# Reshaping an antibody Fv against an S4 domain protein

The target was an RNA-binding S4 domain-containing protein from Actinomycetes.

Target sequence: MAVEEPSSVRVDSWVWAVRLFKSRSQATAACRAGHVRVNDERAKPSTPVKVGDRVVVRGGERERIVVVRRLLVKRVGAVVAAEALTDHSPPPPPVEVRAAVPQRERGAGRPTKRERRQLERLRGH

Starting Fv, numbered sequentially along each chain: VH: QVQLVQSGAEVKKPGASVKVSCKGSGYSIRKSIIHWVRQAPGQRLEWIGEIIPIAGVPKYNQKFKGRVTLTVDISASTAYMELSSLRSEDTAVYYCARLIVDEERDEASYIWGQGTLVTVSS VL: DVVMTQSPLSLPVTPGEPASISCRSSQSLVFTPDYNALNWYLQKPGQSPQLLIYGASIRASGVPDRFSGSGSGTDFTLKISRVEAEDVGVYYCMQILQQPFTFGQGTKVEIK

Predicted structure:
Amino acid sequence: MAVEEPSSVRVDSWVWAVRLFKSRSQATAACRAGHVRVNDERAKPSTPVKVGDRVVVRGGERERIVVVRRLLVKRVGAVVAAEALTDHSPPPPPVEVRAAVPQRERGAGRPTKRERRQLERLRGH
Amino acid sequence: QVQLVQSGAEVKKPGASVKVSCKGSGYSIRKSIIHWVRQAPGQRLEWIGEIIPIAGVPKYNQKFKGRVTLTVDISASTAYMELSSLRSEDTAVYYCARLIVDEERDEASYIWGQGTLVTVSS
Amino acid sequence: DVVMTQSPLSLPVTPGEPASISCRSSQSLVFTPDYNALNWYLQKPGQSPQLLIYGASIRASGVPDRFSGSGSGTDFTLKISRVEAEDVGVYYCMQILQQPFTFGQGTKVEIK
Repeated sequence: MAVEEPSSVRVDSWVWAVRLFKSRSQATAACRAGHVRVNDERAKPSTPVKVGDRVVVRGGERERIVVVRRLLVKRVGAVVAAEALTDHSPPPPPVEVRAAVPQRERGAGRPTKRERRQLERLRGH
Repeated sequence: QVQLVQSGAEVKKPGASVKVSCKGSGYSIRKSIIHWVRQAPGQRLEWIGEIIPIAGVPKYNQKFKGRVTLTVDISASTAYMELSSLRSEDTAVYYCARLIVDEERDEASYIWGQGTLVTVSS
Repeated sequence: DVVMTQSPLSLPVTPGEPASISCRSSQSLVFTPDYNALNWYLQKPGQSPQLLIYGASIRASGVPDRFSGSGSGTDFTLKISRVEAEDVGVYYCMQILQQPFTFGQGTKVEIK
């Protein structure tokens, strides 16, 4: 008989497999931090996911909202990952023109007038 | 040589149902995702839904809610689309398409059936 | 639903000329910074659609290198560097980021 696909996979493994996290340990840490939900419930690293489940990842640069199409047990490339889910995430934020904001000591407060002007130039003003 | 062969053209009256088959050869249906797409005369392509054979889980375009049923017979390597309560605007060519991925090469390919003309006339 | 808008809708060309087709989506199709969930199809007269480009820029197996795709986010382009007689048909973009998956109106390419 052909190889059996699992009926479920740990959420920390799956979100890593489809490239929502760079590493398995980051995925596990995000679950423990409460940044991952499965079907609107906070997920543990071991929380199972199945085809059709809705997975939400928060706490990163953008919110990710995906629906599972394929269960994967190992990390795959971007093409296969894109086919393993549907993606209902809000659009990624524009790449901000990050001014070379000087590192400031804790409690420094507002950027200076010069720093503000520099930021405005980088944003195309 | 992967091929998808669909059932033949059908003529139906309004209110009837139609069931289109899509039989594949040369590749395991278990490892694919089956899409259904239609094209009314002079109109753009329209996605009807998909089914994931290993899980038996269909997803539908809500435009067709309650009227479409997607099923698969894994042992026969055949997918089915049934559309009920037919209306004249359902006259179209109906296509199945099988998504196949290559995990090692990180590639995707889509294999399309030849299309099935369904004509709904009073 | 994600609305896909193509232009032009009709594109008569002379063999050997380049052709360019635009596709715009009503929202971003970015899955990862390197992957946009956009496909291009060609439907030749009397045939089913065939995949040309996936991921906005990746040529499908067996597709000649005169076809290229580019763009990201909401704006995408398909280019044919030198149109051949066999390239006639209707070209469709399709988003596959979120369901329902949706197609553009199509661009009919024909030899004038």

All structures and binding effects here were computed rather than measured, so they are at best reasonable guesses.

## The CDR3 loops and CDR-H2

Heavy-chain Asp106Asn with light-chain Phe101Pro was predicted to weaken binding. Heavy-chain Asp106 had hydrogen-bonded to the backbone of the target's Ala78, Val79 and Val80, the first turn of a helix. Exposed amide groups make such a turn a natural home for a negative charge, and the neutral asparagine lost the bond to Ala78. The light-chain proline also gave up the phenylalanine's contact with the target's Thr86. Either loss could have mattered, and the starting design remained the running best.

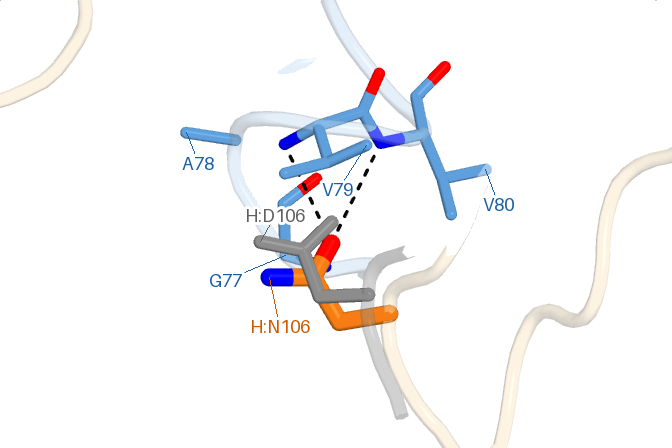
Heavy-chain Asp106Asn beside target Gly77 to Val80, with the old side chain gray, the new one orange and target residues blue. The close-ups each come from a single predicted structure, whose polar contacts are dashed; only those that persist from model to model count as bonds in the text.

Introduced into the binder, heavy-chain Ile52Val/Ala108Ser and light-chain Ala37Ser gave an improved predicted affinity. The shorter heavy-chain Val52 stayed against the target's Val51 but no longer reached Arg69. Heavy-chain Ser108 and light-chain Ser37 gained faint contacts with the target's Glu83 and Ala82, respectively. These small shifts did not clearly explain the gain, but all three mutations were carried forward into the running best.

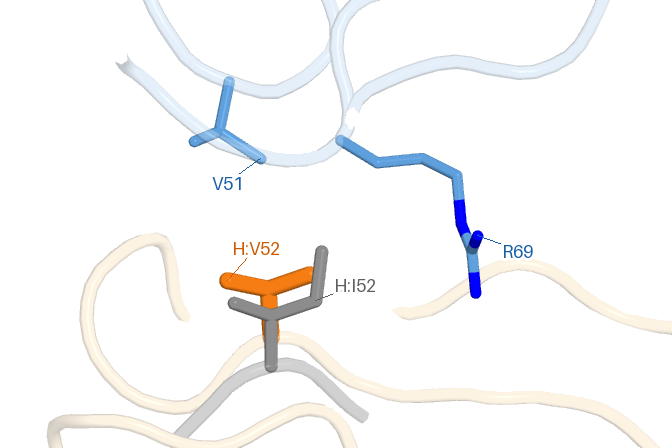
Heavy-chain Ile52Val beside target Val51 and Arg69.

## Around the target's helix

With heavy-chain Ser108Arg and light-chain Phe31Gln, the binder was predicted to hold the target far less tightly. No reliable placement emerged for this candidate, leaving only the old contacts to interpret. Light-chain Phe31 had rested against the target's Ala81, Ala82 and Leu85 while making a backbone hydrogen bond to Arg64. A polar glutamine probably suited that nonpolar patch poorly, and the long heavy-chain arginine may have crowded the helix. Neither was kept.

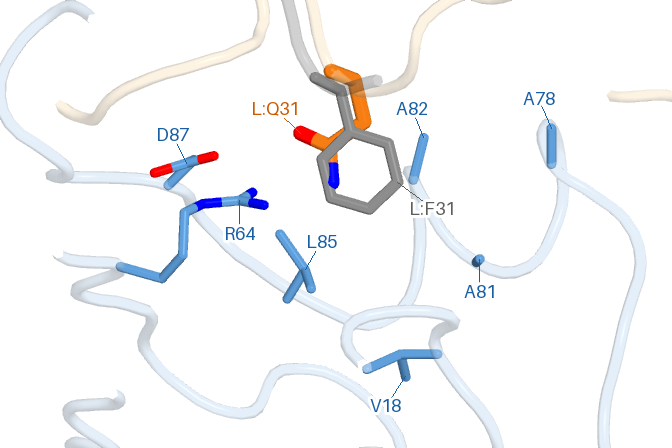
Light-chain Phe31Gln among target residues including Arg64, Ala81, Ala82 and Leu85.

Heavy-chain Ser108Tyr with light-chain Phe31Met/Leu97Arg greatly weakened predicted binding and was discarded. Heavy-chain Tyr108 lay against the target's Val79 and Glu83, and light-chain Arg97 formed a salt bridge with the target's Asp87. However, that arginine lost the leucine's backbone bond to Asp87 and sat near the like charge of the target's Arg62. Light-chain Met31 left the nonpolar patch for Asp87, and light-chain Gln98 lost its hold on the target's Asp87 and His88. The attractive new contacts apparently could not offset the disruption around them.

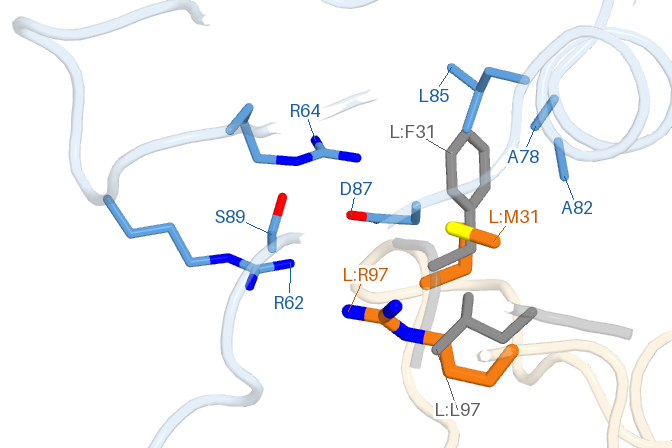
Light-chain Phe31Met/Leu97Arg near target Arg62, Arg64, Leu85 and Asp87.

Heavy-chain Ser108Phe/Tyr110Arg gave a severely compromised computed affinity, and the modelled complex was too uncertain to read. In the running best, heavy-chain Ser108 had only grazed the target's Val79 and Glu83, and heavy-chain Tyr110 had grazed Glu83. An arginine near a glutamate can look promising, but a salt bridge also needs room and suitable geometry. Such faint original contacts did not explain the large drop, and both mutations were left behind.

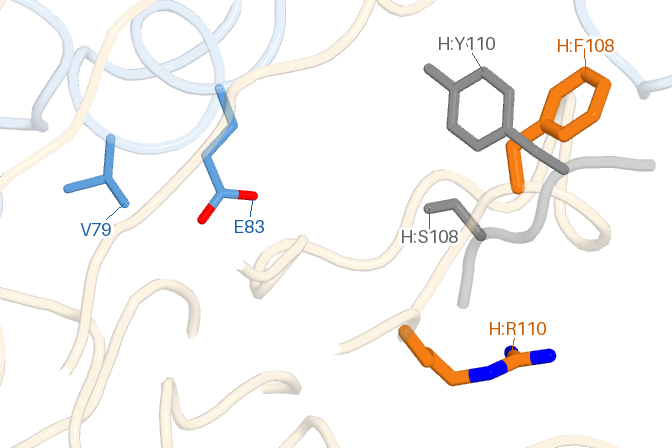
Heavy-chain Ser108Phe/Tyr110Arg beside target Val79 and Glu83.

## CDR-L1 and the heavy-chain loops

With heavy-chain Ile33Gly and light-chain Ser28Ile/Phe31Asp, the binder was expected to bind much less tightly. The candidate had no dependable structure on the target and was dropped. Glycine removed the heavy-chain side chain that had leaned on the target's Arg69, whereas light-chain Ser28 had made no lasting contact. The aspartate put a charge where light-chain Phe31 had covered the target's alanines and Leu85. Burying a carboxylate is costly, which made this a plausible contributor, though it was never tested alone.

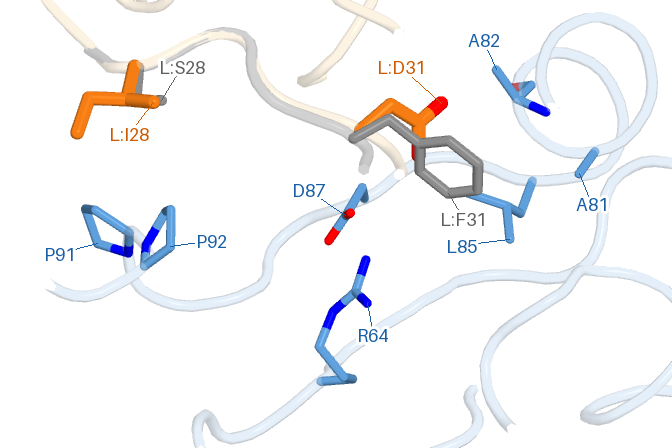
Light-chain Ser28Ile/Phe31Asp, overlaid on the earlier design's pose, near target Arg64, Ala82, Leu85, Pro91 and Pro92.

Heavy-chain Ile54Phe with light-chain Thr32Val improved predicted binding. Heavy-chain Phe54 only brushed the target's Glu5, which the isoleucine had contacted more fully. Light-chain Val32, similar to threonine in shape but nonpolar, kept a slight contact with the target's Ala78 and added another with Arg19. Next door, light-chain Phe31 extended its contacts to the target's Asp87. CDR-L1 may have settled more snugly, but the two mutations' effects could not be separated. Both entered the running best.

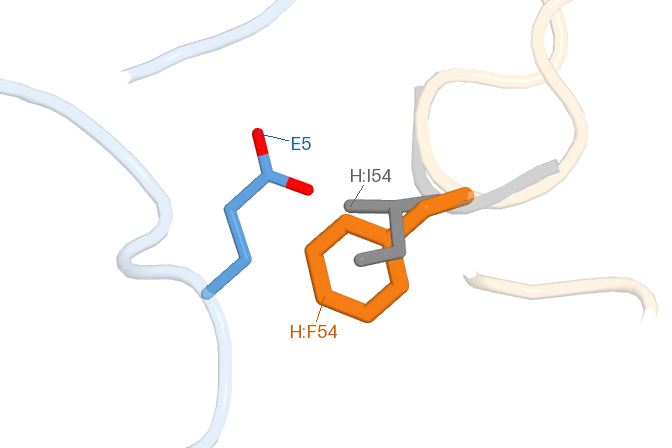
Heavy-chain Ile54Phe beside target Glu5.

Introduced together, heavy-chain Glu107Gly and light-chain Val32Ser/Tyr35Asn gave a far poorer modelled affinity, with no trustworthy arrangement of the complex. Light-chain Tyr35 had covered the target's Ala78, Val79 and Ala82, a nonpolar face of the helix that a small, polar asparagine would struggle to shield. The other two positions had made only glancing contacts, although glycine could also have loosened CDR-H3. The running best was unchanged.

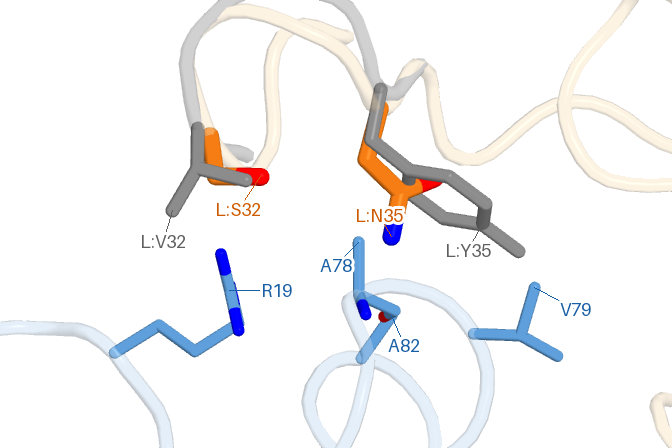
Light-chain Val32Ser/Tyr35Asn, overlaid on the earlier design's pose, near target Arg19, Ala78, Val79 and Ala82.

## CDR-H3 and the light-chain loops, from the helix to Asp87

With heavy-chain Glu103Met and light-chain Leu97Thr, the binder was predicted to bind far less tightly, so neither mutation was retained. Heavy-chain Met103 still met the target's Val80, but could not form the salt bridge to Arg70 that the glutamate had shown in the starting design. Light-chain Thr97 preserved the backbone bond to the target's Asp87 but lost the leucine's packing there. Light-chain Phe31 and Phe101 also lost contact with the target's Asp87 and Thr86, respectively, suggesting a looser fit along that strand.

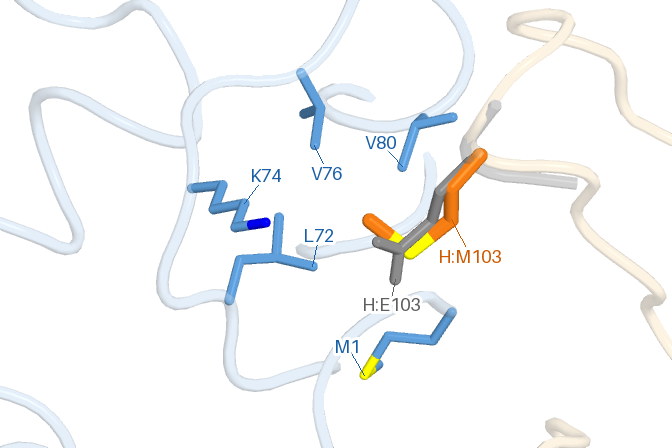
Heavy-chain Glu103Met near target Leu72, Lys74, Val76 and Val80.

Heavy-chain Asp106Ile with light-chain Leu97Asp was computed to weaken binding sharply. The candidate could not be placed with confidence and was set aside. Chemistry suggested a problem in each chain. An isoleucine side chain cannot accept hydrogen bonds from the first turn of the target's helix, and the new light-chain aspartate would have brought a negative charge close to the target's Asp87.

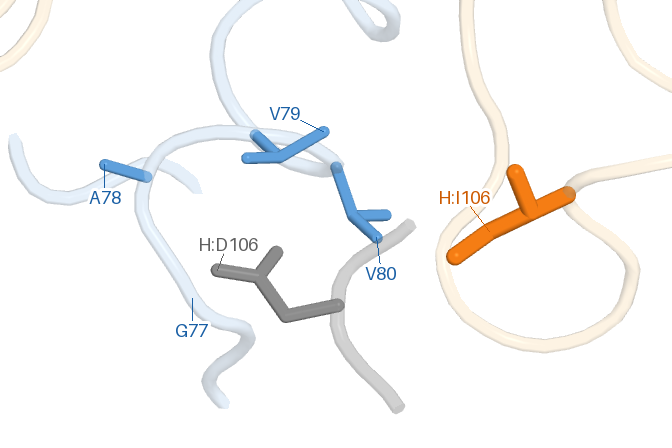
Heavy-chain Asp106Ile, overlaid on the earlier design's pose, beside target Gly77 to Val80.

Heavy-chain Ser108Ile with light-chain Ile96Val gave a better predicted affinity and became the running best. Where the serine had hardly reached the target's Val79 and Glu83, heavy-chain Ile108 nestled against both. Light-chain Val96 gave up a faint contact with Glu83, heavy-chain Tyr110 lost a hydrogen bond to it, and heavy-chain Val101 shifted from Glu83 to the target's Val80. Fuller nonpolar packing on the helix plausibly helped. Tyrosine at heavy-chain position 108 had reached the same residues in a much poorer candidate, so side-chain shape or the accompanying mutations probably made the difference.

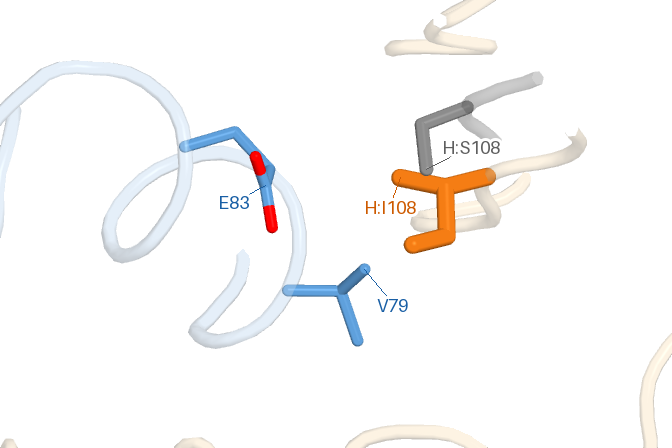
Heavy-chain Ser108Ile beside target Val79 and Glu83.

With light-chain Tyr35His/Phe101Trp, the binder was expected to grip the target far less tightly. The smaller light-chain His35 still touched the target's Ala78 and Val79 but missed Ala82. Light-chain Phe101 had sat against the target's Arg69 and Thr86, whereas the bulkier tryptophan merely skimmed Arg69 and Glu83. Hydrogen bonds from heavy-chain Asp106 to the target's Ala78 and from light-chain Gln98 to the target's Asp87 also disappeared. Keeping both positions aromatic was evidently not enough, and the candidate was rejected.

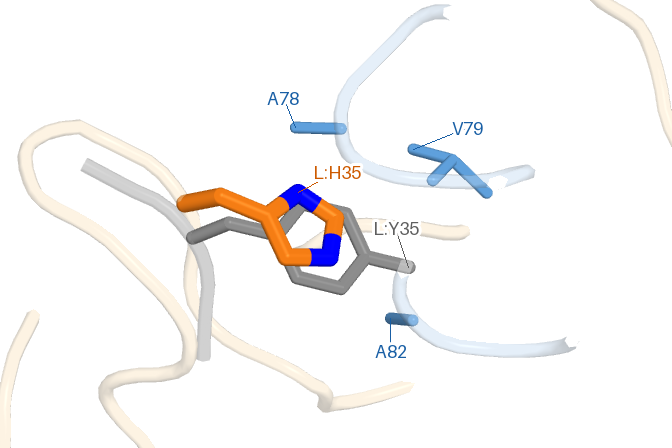
Light-chain Tyr35His beside target Ala78, Val79 and Ala82.

## The target's N-terminus and helix

Heavy-chain Arg30Lys/Phe54Ser had essentially no effect on predicted binding, and the running best stood. Neither arginine nor lysine at heavy-chain position 30 engaged the target consistently. Heavy-chain Phe54 had by now settled against the target's Glu5, which the serine only grazed. Losing the ring at so little apparent cost suggested a tolerant edge of the interface, and cautioned against crediting it for the earlier gain.

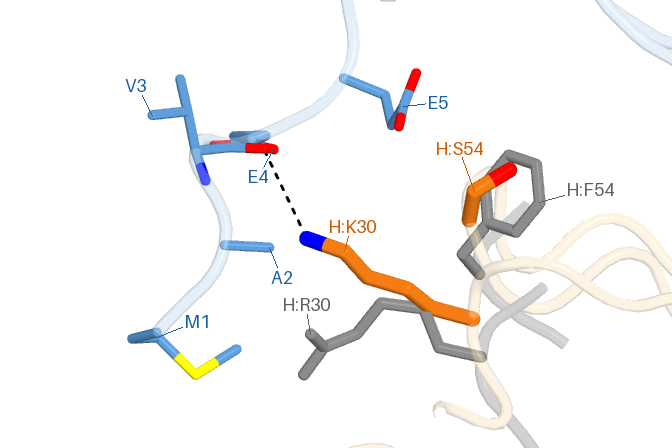
Heavy-chain Arg30Lys/Phe54Ser beside target Met1 to Glu5.

Introduced into the binder, heavy-chain Lys31His/Asp106Val and light-chain Phe31Asn gave a greatly reduced computed affinity and were not kept. Heavy-chain His31 merely traded faint contacts along the target's N-terminus. Heavy-chain Val106 retained contact with the target's Val79 but lost the aspartate's hydrogen bonds to the helix. Light-chain Asn31 kept the backbone bond to the target's Arg64, yet its packing shrank to Ala82. Heavy-chain Leu99 and Ile108 also lost helix contacts, and new ones from heavy-chain Val101 and light-chain Val32 apparently did not compensate.

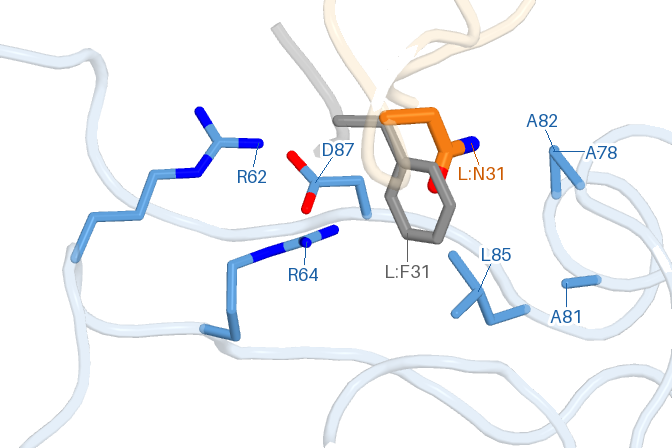
Light-chain Phe31Asn near target Arg64, Ala81, Ala82, Leu85 and Asp87.

## The whole interface

The best design overall carried heavy-chain Ile52Val/Ile54Phe/Ala108Ile and light-chain Thr32Val/Ala37Ser/Ile96Val. It was predicted to bind far better than the starting Fv, through a confidently modelled interface.

Final Fv: VH: QVQLVQSGAEVKKPGASVKVSCKGSGYSIRKSIIHWVRQAPGQRLEWIGEIVPFAGVPKYNQKFKGRVTLTVDISASTAYMELSSLRSEDTAVYYCARLIVDEERDEISYIWGQGTLVTVSS VL: DVVMTQSPLSLPVTPGEPASISCRSSQSLVFVPDYNSLNWYLQKPGQSPQLLIYGASIRASGVPDRFSGSGSGTDFTLKISRVEAEDVGVYYCMQVLQQPFTFGQGTKVEIK

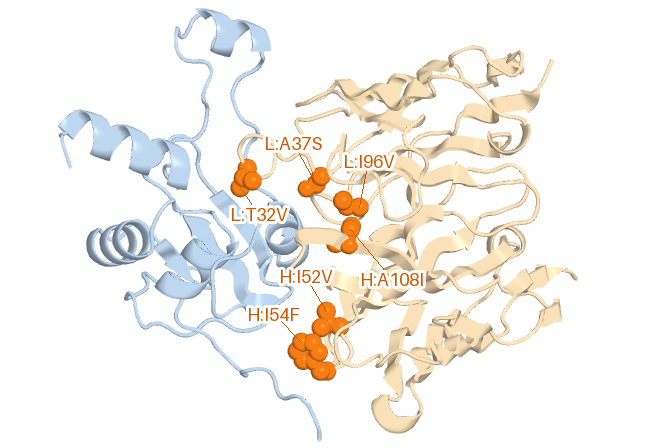
The final complex, with the target pale blue, the binder pale orange and side chains that differ from the start as orange spheres.

The predictions favored a binder that capped and covered the target's helix from Ala78 to Glu83. That meant an aspartate at heavy-chain position 106 for the first turn, light-chain Phe31 and Tyr35 over the nonpolar surface, and a medium-sized hydrophobic residue such as isoleucine at heavy-chain position 108. Light-chain Leu97, Gln98 and Phe101 held the target's Thr86 to His88, while heavy-chain Glu50 and Glu103 paired with the target's Arg69 and Arg70. Heavy-chain positions 30 and 54 seemed more forgiving.

The predictions disfavored candidates that replaced the capping aspartate, removed or resized those light-chain rings, or put a charge at light-chain position 97, near both Asp87 and Arg62 of the target. Those with arginine or an aromatic residue at heavy-chain position 108 also fared poorly. Because every candidate combined mutations, these preferences remained inferences, best supported for light-chain Phe31 and heavy-chain Asp106.